Side-chain swaps at the interface of a nanobody with a mycobacterial GntR protein

The starting design was a 125-residue nanobody (VHH), modelled with all three CDR loops against a largely helical surface of a GntR C-terminal domain-containing protein from Mycobacterium. All structures and outcomes described here were computed, and none was checked by experiment.

Target sequence: MTKRDLADVANVQAHVGGELAARAAISISDQQLRGLRQIQAQLEEAYAADDDERTVQLNHEFHRAINIAADSPKLAQLMSQITRYAPESVFPSIEHWPARAIKHHRRILSALAKHDDKLARAAMADHLAASAIPLIDHLIARGVVAEGGALGTSRPGRS

Starting design: QVQLVESGGGSVQAGGSLRLSCAASGRTFSKLDMAWFRQAPGKERENVAVIGTTGIVTYYAESVKGRFTISRDNAKNTVYLQMNSLKPEDTAVYYCAAAYSNPFVWVLSEEYSYWGQGTQVTVSS

Predicted structure:
């Protein structure tokens, strides 16, 4: 997998993720919004406490809550398939990523609360696109993505 | 590594209630998304309900929405399924399932890594 392949995947993620957020904005209930605000508050607390594992868990819950409100399980399945190249457990180790994600989450929440599908689409697409660049750089720096299919590029058996 | 054990199944008349429990082993329960699936004879396994790691976010299949409630107690490492207004169509083996959190998938059984042995629920008319 090359850097271009990752950028192509990231662009598809931004488009599909934006569509899910737009659908969520149309359908989201007041109860779902209250739950999403609760998740975001806990996420900001976890980040402030340097609790990386909880930060990842709450980021997952934030996006899951939106994807459930979108009620588009086949579209979400497509997102799951294209996302597996970058396990989300690495995001807190990328410098400043949680702070950037928090800002984007606040914009997404505002759009959802207004039921503004156009703003929700743009805010989610921006969030996913902005997250992709430092993730791709991180994967390249780790040697995970330098050459797709190259033999002997990784060391097996290290715990 | 994670073992799941369901309980609370049995036979009940239509309109009745049952509460299923699923006890999980280990210290990782708080990191797991939990779900209930069911499988009737000759049918594919289907998702019934999902609950996220924090308990805040839930999902229900349309066929059970308003009748079933999923909940979790992280202190007891247990997930529950309260099943009210049961119908003969709810007859199935019910499975508890777990996966490390994934924000995009909640209904696909292949995304769940850990499974219980199942508990039979039979609803007679």

Residues were numbered sequentially along each chain, not by an antibody scheme. In the binder's CDR1, Lys31 and Asp33 formed salt bridges with target Glu53 and Arg64, respectively. In CDR2, Thr53 hydrogen-bonded to target Glu61, while Ile56, Val57 and Tyr59 lay across a patch that included target Ile39, Ala65 and Ile68. CDR3 ran from Ser101, against target His60, to Leu108, against target Gln77, with Pro103, Phe104 and Trp106 gathered around target Asn67. Each variant was made from the best design so far, termed the baseline.

1. The swaps p.Asp33Ala and p.Val57Trp together decreased predicted affinity sharply. Binder Asp33 had formed a salt bridge with target Arg64, despite lying near the like-charged Glu61, and Val57 had rested against target Arg64 and Ala65. The variant could not be placed reliably. Removing the charge or crowding the helix with an indole ring could each have been responsible, and neither swap was kept.

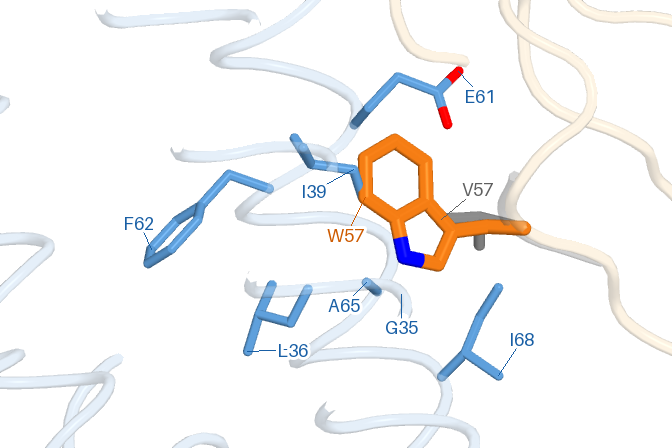
The p.Val57Trp swap, laid onto the earlier pose near target Ile39, Glu61, Ala65 and Ile68, with the old side chain gray, the new one orange and target residues blue. Each close-up shows one of several predicted models, with close polar atoms joined by dashes; the discussion ignores those that don't recur across predictions.

2. On its own, p.Phe104Val made the nanobody far less likely to bind, by the model. The aromatic ring in CDR3 had sat among target Asn67, Met79, Ser80 and Thr83, and without it no dependable binding arrangement emerged. Valine is also hydrophobic, but it was probably too short to fill the same space.

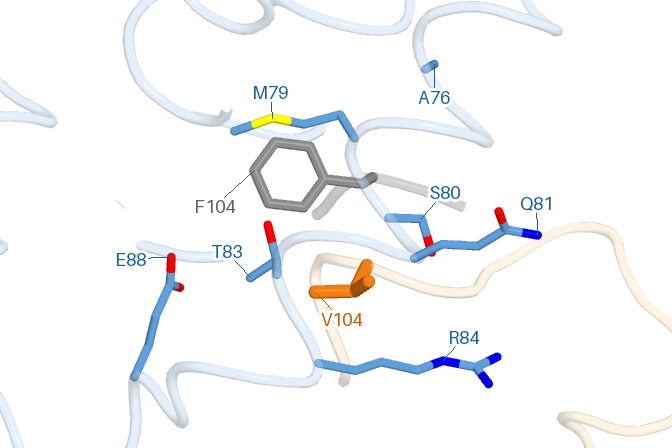
The p.Phe104Val swap beside target Met79, Ser80 and Thr83.

3. A variant carrying p.Gly52Arg and p.Thr54Arg underperformed badly in silico. Both CDR2 residues had only grazed the target, Gly52 at Glu61 and Thr54 at Leu58 and Glu61. Although arginine can pair with glutamate, the model found no convincing placement for the variant. Two long, positive side chains may have been more than this turn could accommodate.

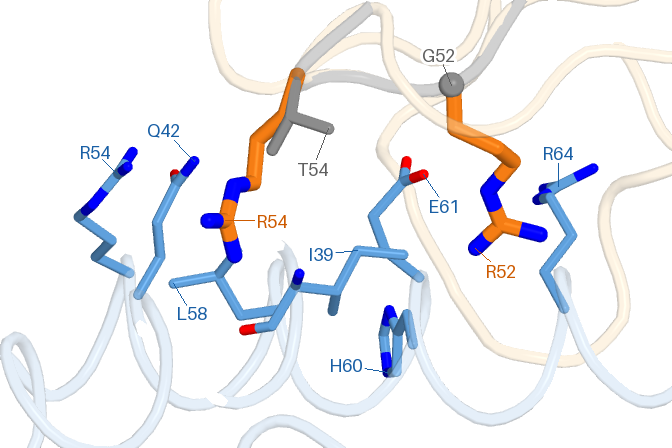
The p.Gly52Arg and p.Thr54Arg swaps, laid onto the earlier pose near target Arg54, Leu58, Glu61 and Arg64.

4. With p.Thr53Ile, predicted affinity increased greatly. The CDR2 threonine had hydrogen-bonded to target Glu61, whereas isoleucine packed against both Gln57 and Glu61 of the target. These polar residues have aliphatic stems, and covering them was plausibly worth more than hydrogen bonds for which water competes. This variant became the baseline.

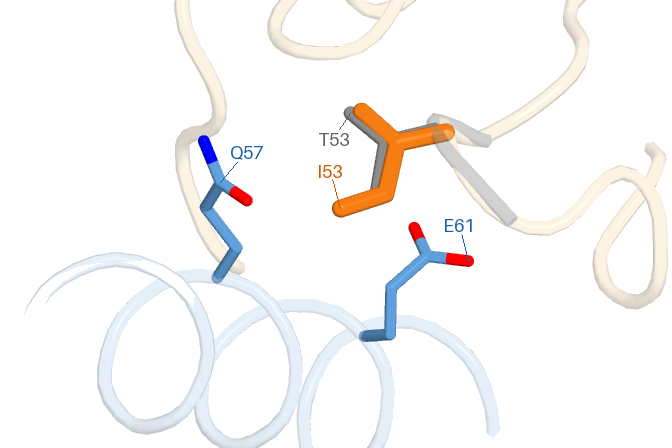
The p.Thr53Ile swap with target Gln57 and Glu61.

5. Combining p.Thr54Lys with p.Leu108Ser gave a design far inferior by the score. In the new baseline, binder Thr54 lay against target Glu61 and hydrogen-bonded to it. Lysine instead bonded to target Gln57 and touched Leu58, but brought its positive charge close to the target's Arg54. In CDR3, serine retained little of leucine's contact with target Gln77. Repulsion and lost contacts may both have contributed.

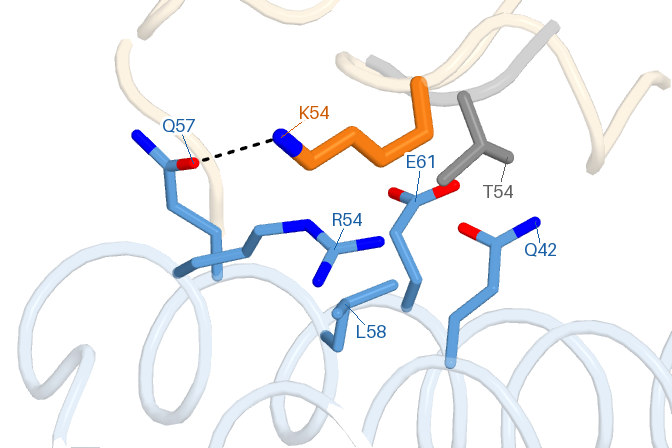
The p.Thr54Lys swap among target Arg54, Gln57, Leu58 and Glu61.

6. The single swap p.Ile56His was expected to hurt binding severely. Ile56 in CDR2 had fitted against target Gly35, Gln38 and Ile39, where the glycine left room on the helix face for an aliphatic group. The variant's position on the target was uncertain, suggesting that a flat, more polar imidazole suited this patch poorly.

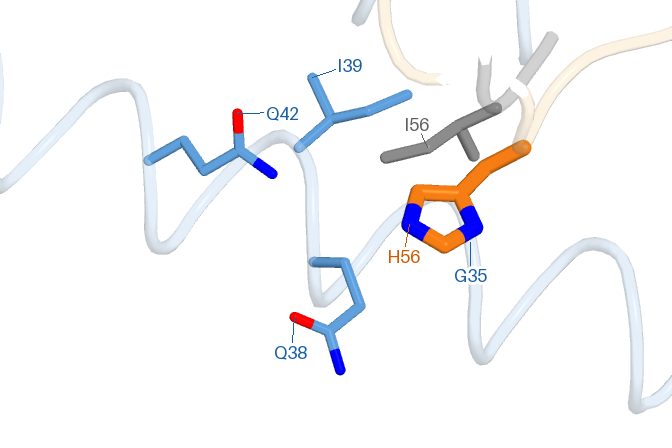
The p.Ile56His swap facing target Gly35, Gln38, Ile39 and Gln42.

7. Predicted affinity was essentially unchanged by p.Ile53Val with p.Tyr59Ala. Valine still packed against target Glu61 and made a backbone hydrogen bond with it, although contact with target Gln57 lapsed. Alanine, like tyrosine before it, reached target Ile68. Unless opposing effects cancelled, CDR2 tolerated a smaller aliphatic residue at 53 and had little need of the ring at 59. The baseline was retained.

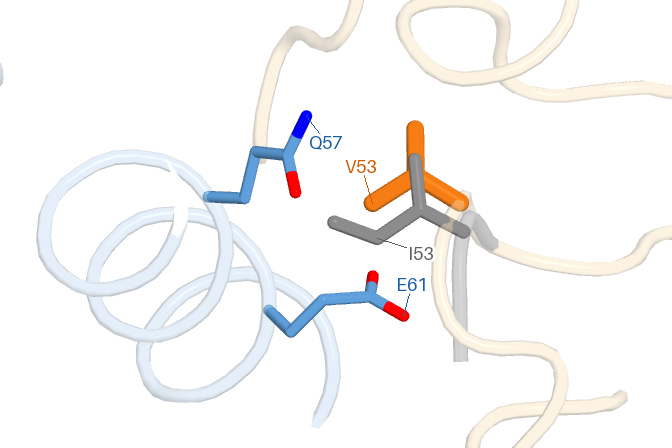
The p.Ile53Val swap next to target Gln57 and Glu61.

8. The variant with p.Ser101Gln and p.Val105Ala outperformed the baseline in silico. Glutamine gave up serine's hydrogen bond to target His60 but stayed against that residue, and also reached target Gln57, packing against it and bonding to its backbone. Val105 had made a backbone hydrogen bond with target Arg64, whereas alanine here merely brushed target Ser80. The longer reach at 101, the reduced bulk at 105, or both may have helped. Both CDR3 swaps were carried forward alongside Ile53.

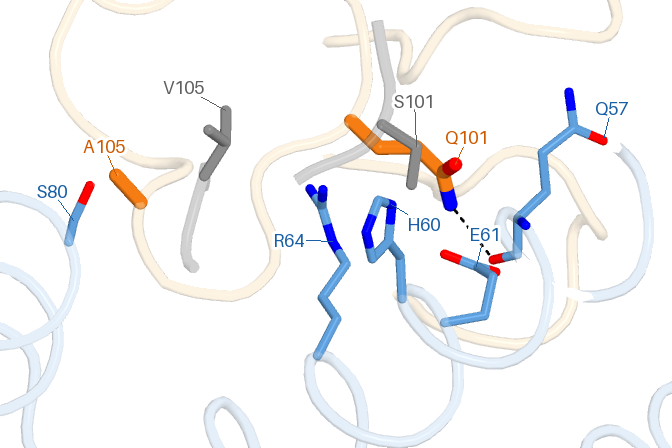
The p.Ser101Gln and p.Val105Ala swaps with target Gln57, His60, Arg64 and Ser80.

9. A large decrease in predicted affinity followed p.Val50Glu and p.Glu111Tyr. Binder Val50 had scarcely reached target Arg64, and glutamate formed a salt bridge with it. Position 111 exchanged a marginal contact with target Arg84 for one with His60. Elsewhere, binder Pro103 gained contact with target Glu88, but Gln101 and Asn102 lost their hydrogen bonds to target Gln57 and Ser80. Disturbance of CDR3 may have outweighed the new ion pair, though the contacts did not show which swap caused it.

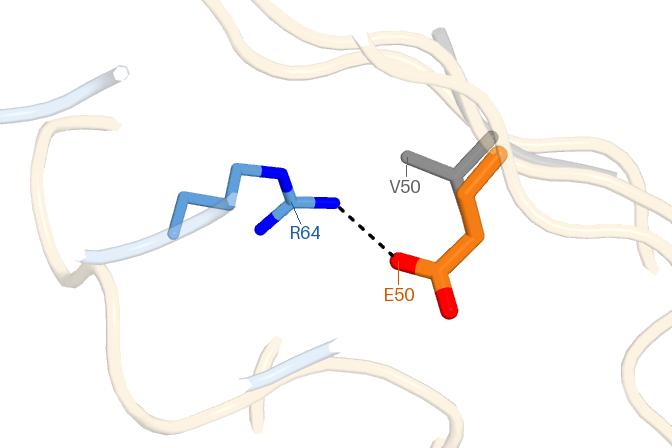
The p.Val50Glu swap opposite target Arg64.

10. The pair p.Gly52Pro and p.Phe104Leu was markedly inferior by the score. Proline pressed against target Glu61, which glycine had hardly touched. Leucine kept target Ser80 and Thr83 but exchanged Asn67 and Met79 for His63 and Arg64. The nanobody shifted, gaining some contacts while binder Ile53 lost its packing with target Glu61, and Gln101 lost its bond to target Gln57 and contact with His60. Either a constrained CDR2 backbone or the missing ring could have displaced it.

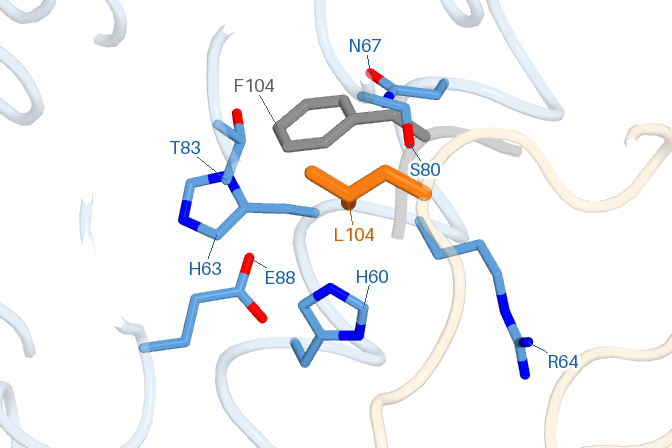
The p.Phe104Leu swap among target His63, Arg64, Ser80 and Thr83.

11. By the model, p.Thr54Pro with p.Phe104Ile left the nanobody much less likely to bind. No trustworthy complex was obtained. Proline lacks both the hydroxyl and the backbone NH that Thr54 could offer target Glu61, and isoleucine probably could not reproduce the ring's fit between target Asn67 and Met79. The two effects could not be separated.

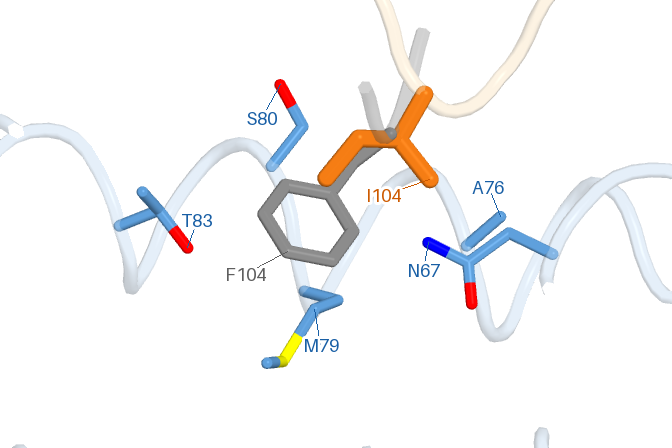
The p.Phe104Ile swap near target Asn67, Met79, Ser80 and Thr83.

12. Introducing p.Phe104Pro and p.Trp106Arg lowered predicted affinity steeply. Phe104 had occupied the site by target Met79 and Thr83, while Trp106 had covered target Asn67, Ile68 and Ala76. With both aromatic residues gone from CDR3, the model did not settle on a binding mode. Proline may have distorted the loop, and arginine would have brought a charge to an uncharged, partly hydrophobic patch.

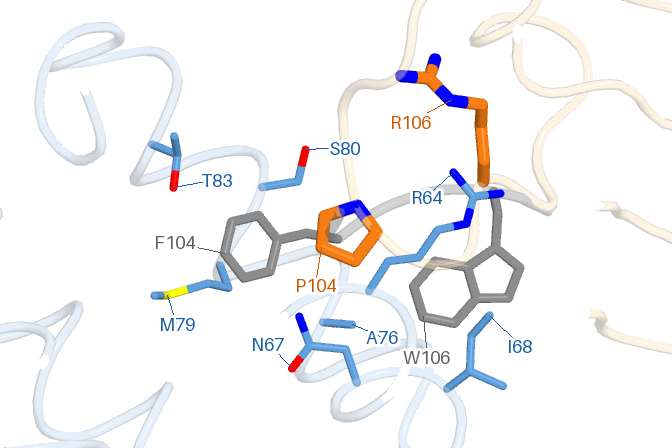
The p.Phe104Pro and p.Trp106Arg swaps, laid onto the earlier pose near target Asn67, Ile68, Ala76 and Met79.

13. Tested alone, p.Phe104Thr underperformed by a wide margin in silico. Threonine touched target Ser80 and made a backbone hydrogen bond with it, but no longer reached Asn67, Met79 or Thr83. Its neighbours also loosened: binder Asn102 lost its bond to target Ser80, and Pro103 its hold on target His63 and Asn67. Taken with the valine result, this suggested that the ring both filled the site and steadied the surrounding loop.

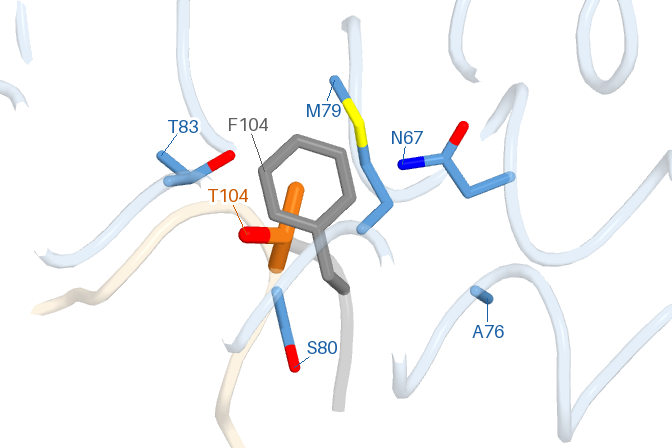
The p.Phe104Thr swap with target Asn67, Met79, Ser80 and Thr83.

14. The variant bearing p.Val107Phe and p.Leu108Trp was superior by the score. In the baseline, Val107 had made no consistent target contact and Leu108 had only skimmed target Gln77. Both new rings lay against target Pro73, and tryptophan also hydrogen-bonded to that residue's backbone and packed along Lys74 and Gln77. Binder Pro103 gained contact with target Phe91, and Phe104 with target Leu20 and Ala76. Aromatic faces pair well with proline and with the stem of lysine, which plausibly explained the joint gain. Both swaps entered the baseline.

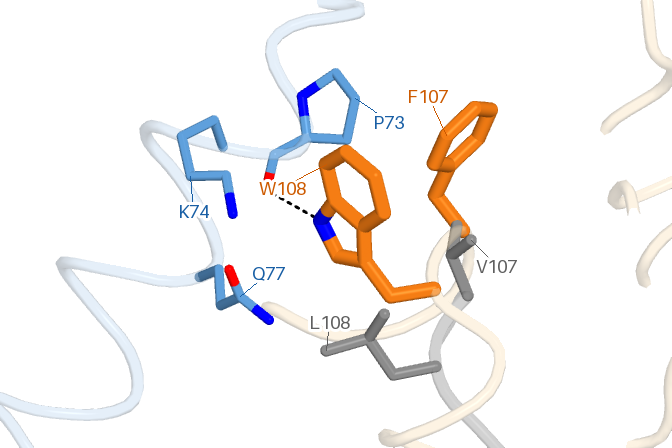
The p.Val107Phe and p.Leu108Trp swaps beside target Pro73, Lys74 and Gln77.

15. Together, p.Asp33Lys and p.Val57Phe were expected to hurt binding greatly. Lysine reversed the charge that had paired with target Arg64, and phenylalanine added bulk where valine had fitted against target Glu61 and Ala65. As in the first variant, which altered the same positions, the complex could not be modelled with confidence, leaving repulsion and crowding as possible causes.

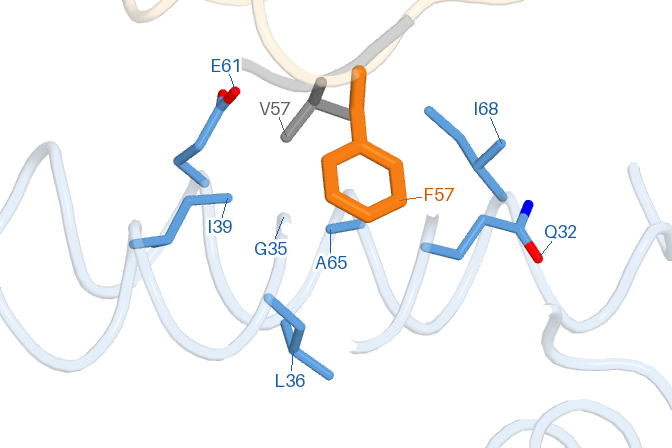
The p.Val57Phe swap near target Ile39, Glu61, Ala65 and Ile68.

16. Predicted affinity also fell heavily with p.Asp33Gly alone. The packing and salt bridge between this CDR1 residue and target Arg64 disappeared, and glycine made no lasting contact in their place. Binder Pro103 also drew away from target Arg64 and Phe91, and new backbone hydrogen bonds involving binder Gln101 and Asn102 did not compensate. This isolated the importance of Asp33, most likely as a partner for the arginine, although glycine's flexibility may have added to the cost.

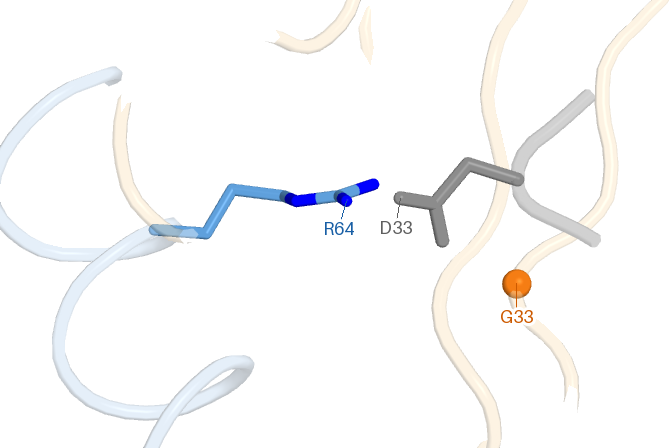
The p.Asp33Gly swap opposite target Arg64.

17. With p.Asn102Asp and p.Phe107Val, the design was less likely to bind, by the model. Aspartate preserved the hydrogen bond to target Ser80, and valine still met target Pro73, so the direct contacts explained little. Binder Phe104 lost contact with target Val90, and Asp33 again lay close to the like-charged target Glu61. The added charge or the smaller side chain may have altered how the loops sat, and the variant was set aside.

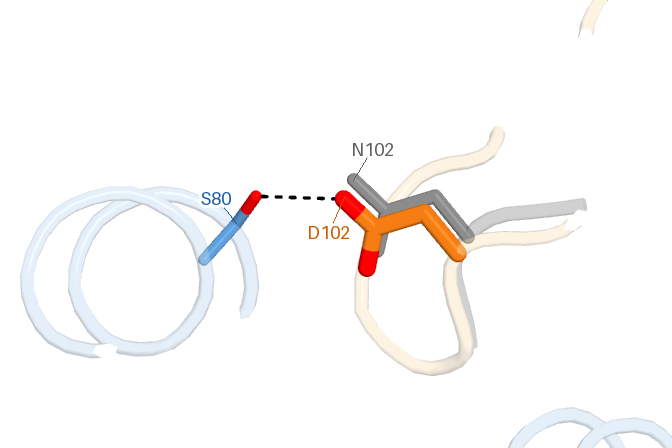
The p.Asn102Asp swap next to target Ser80.

18. The swap p.Ala105Thr underperformed the baseline in silico. By this stage Ala105 made a backbone hydrogen bond with target Arg64, whereas threonine had only glancing contact with Arg64 and Ser80. Binder Pro103 and Phe104 lost their packing against target Arg64 and Leu20, respectively. A branched side chain may have hindered close seating of CDR3, consistent with the earlier gain when valine was replaced here as part of a pair. Alanine was kept.

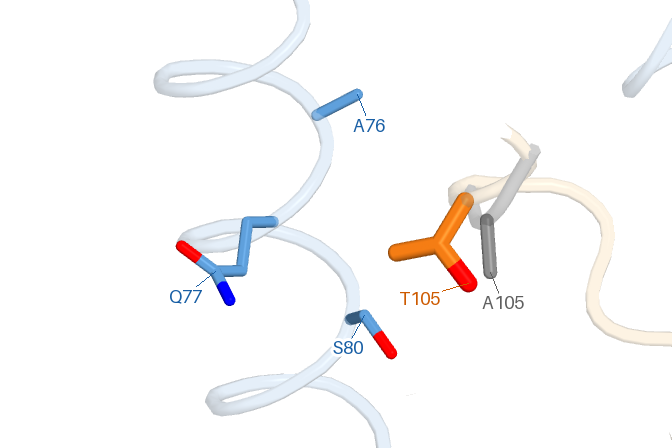
The p.Ala105Thr swap with target Ala76, Gln77 and Ser80.

The best design overall was variant 14, which carried p.Thr53Ile, p.Ser101Gln, p.Val105Ala, p.Val107Phe and p.Leu108Trp. It far outperformed the starting design in silico, and its interface was predicted with confidence.

Final design: QVQLVESGGGSVQAGGSLRLSCAASGRTFSKLDMAWFRQAPGKERENVAVIGITGIVTYYAESVKGRFTISRDNAKNTVYLQMNSLKPEDTAVYYCAAAYQNPFAWFWSEEYSYWGQGTQVTVSS

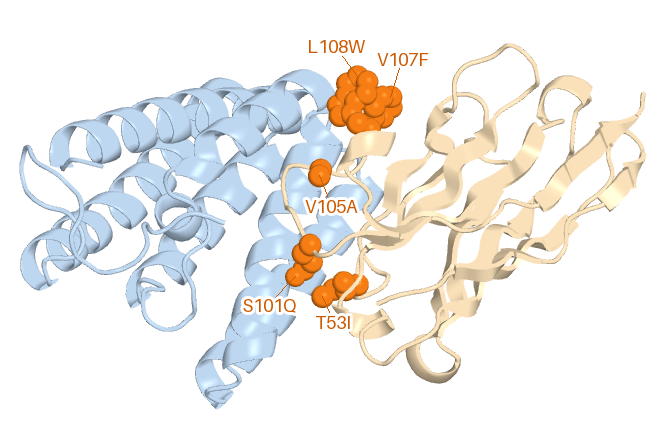
The whole final complex, with the target pale blue, the binder pale orange and the side chains that differ from the start shown as orange spheres.

Against this target, the predictions favoured an aromatic CDR3 centred on Phe104, whose site finally included target Leu20, Met79, Thr83, Val90 and Phe91. Every variant that replaced this ring fared far worse. Pro103 and Trp106 flanked it at target Asn67, although neither was tested alone. Aromatic residues at binder positions 107 and 108, over target Pro73, Lys74 and Gln77, were favoured as a pair, as were a long polar glutamine at 101 and a small alanine at 105.

Outside CDR3, the model preferred aspartate at 33 to meet target Arg64, an aliphatic residue at 53 against target Gln57 and Glu61, and isoleucine at 56 beside target Gly35 and Ile39. Thr54 supplied hydrogen bonds to target Glu61, while the ring of Tyr59 appeared dispensable. The predictions argued most directly against shrinking Phe104, removing Asp33, or placing histidine at 56 or threonine at 105. On the weaker evidence of paired swaps, they also disfavoured positive charge or proline at binder positions 52 and 54, large rings at 57, arginine at 106, and added acidic residues at 50 or 102.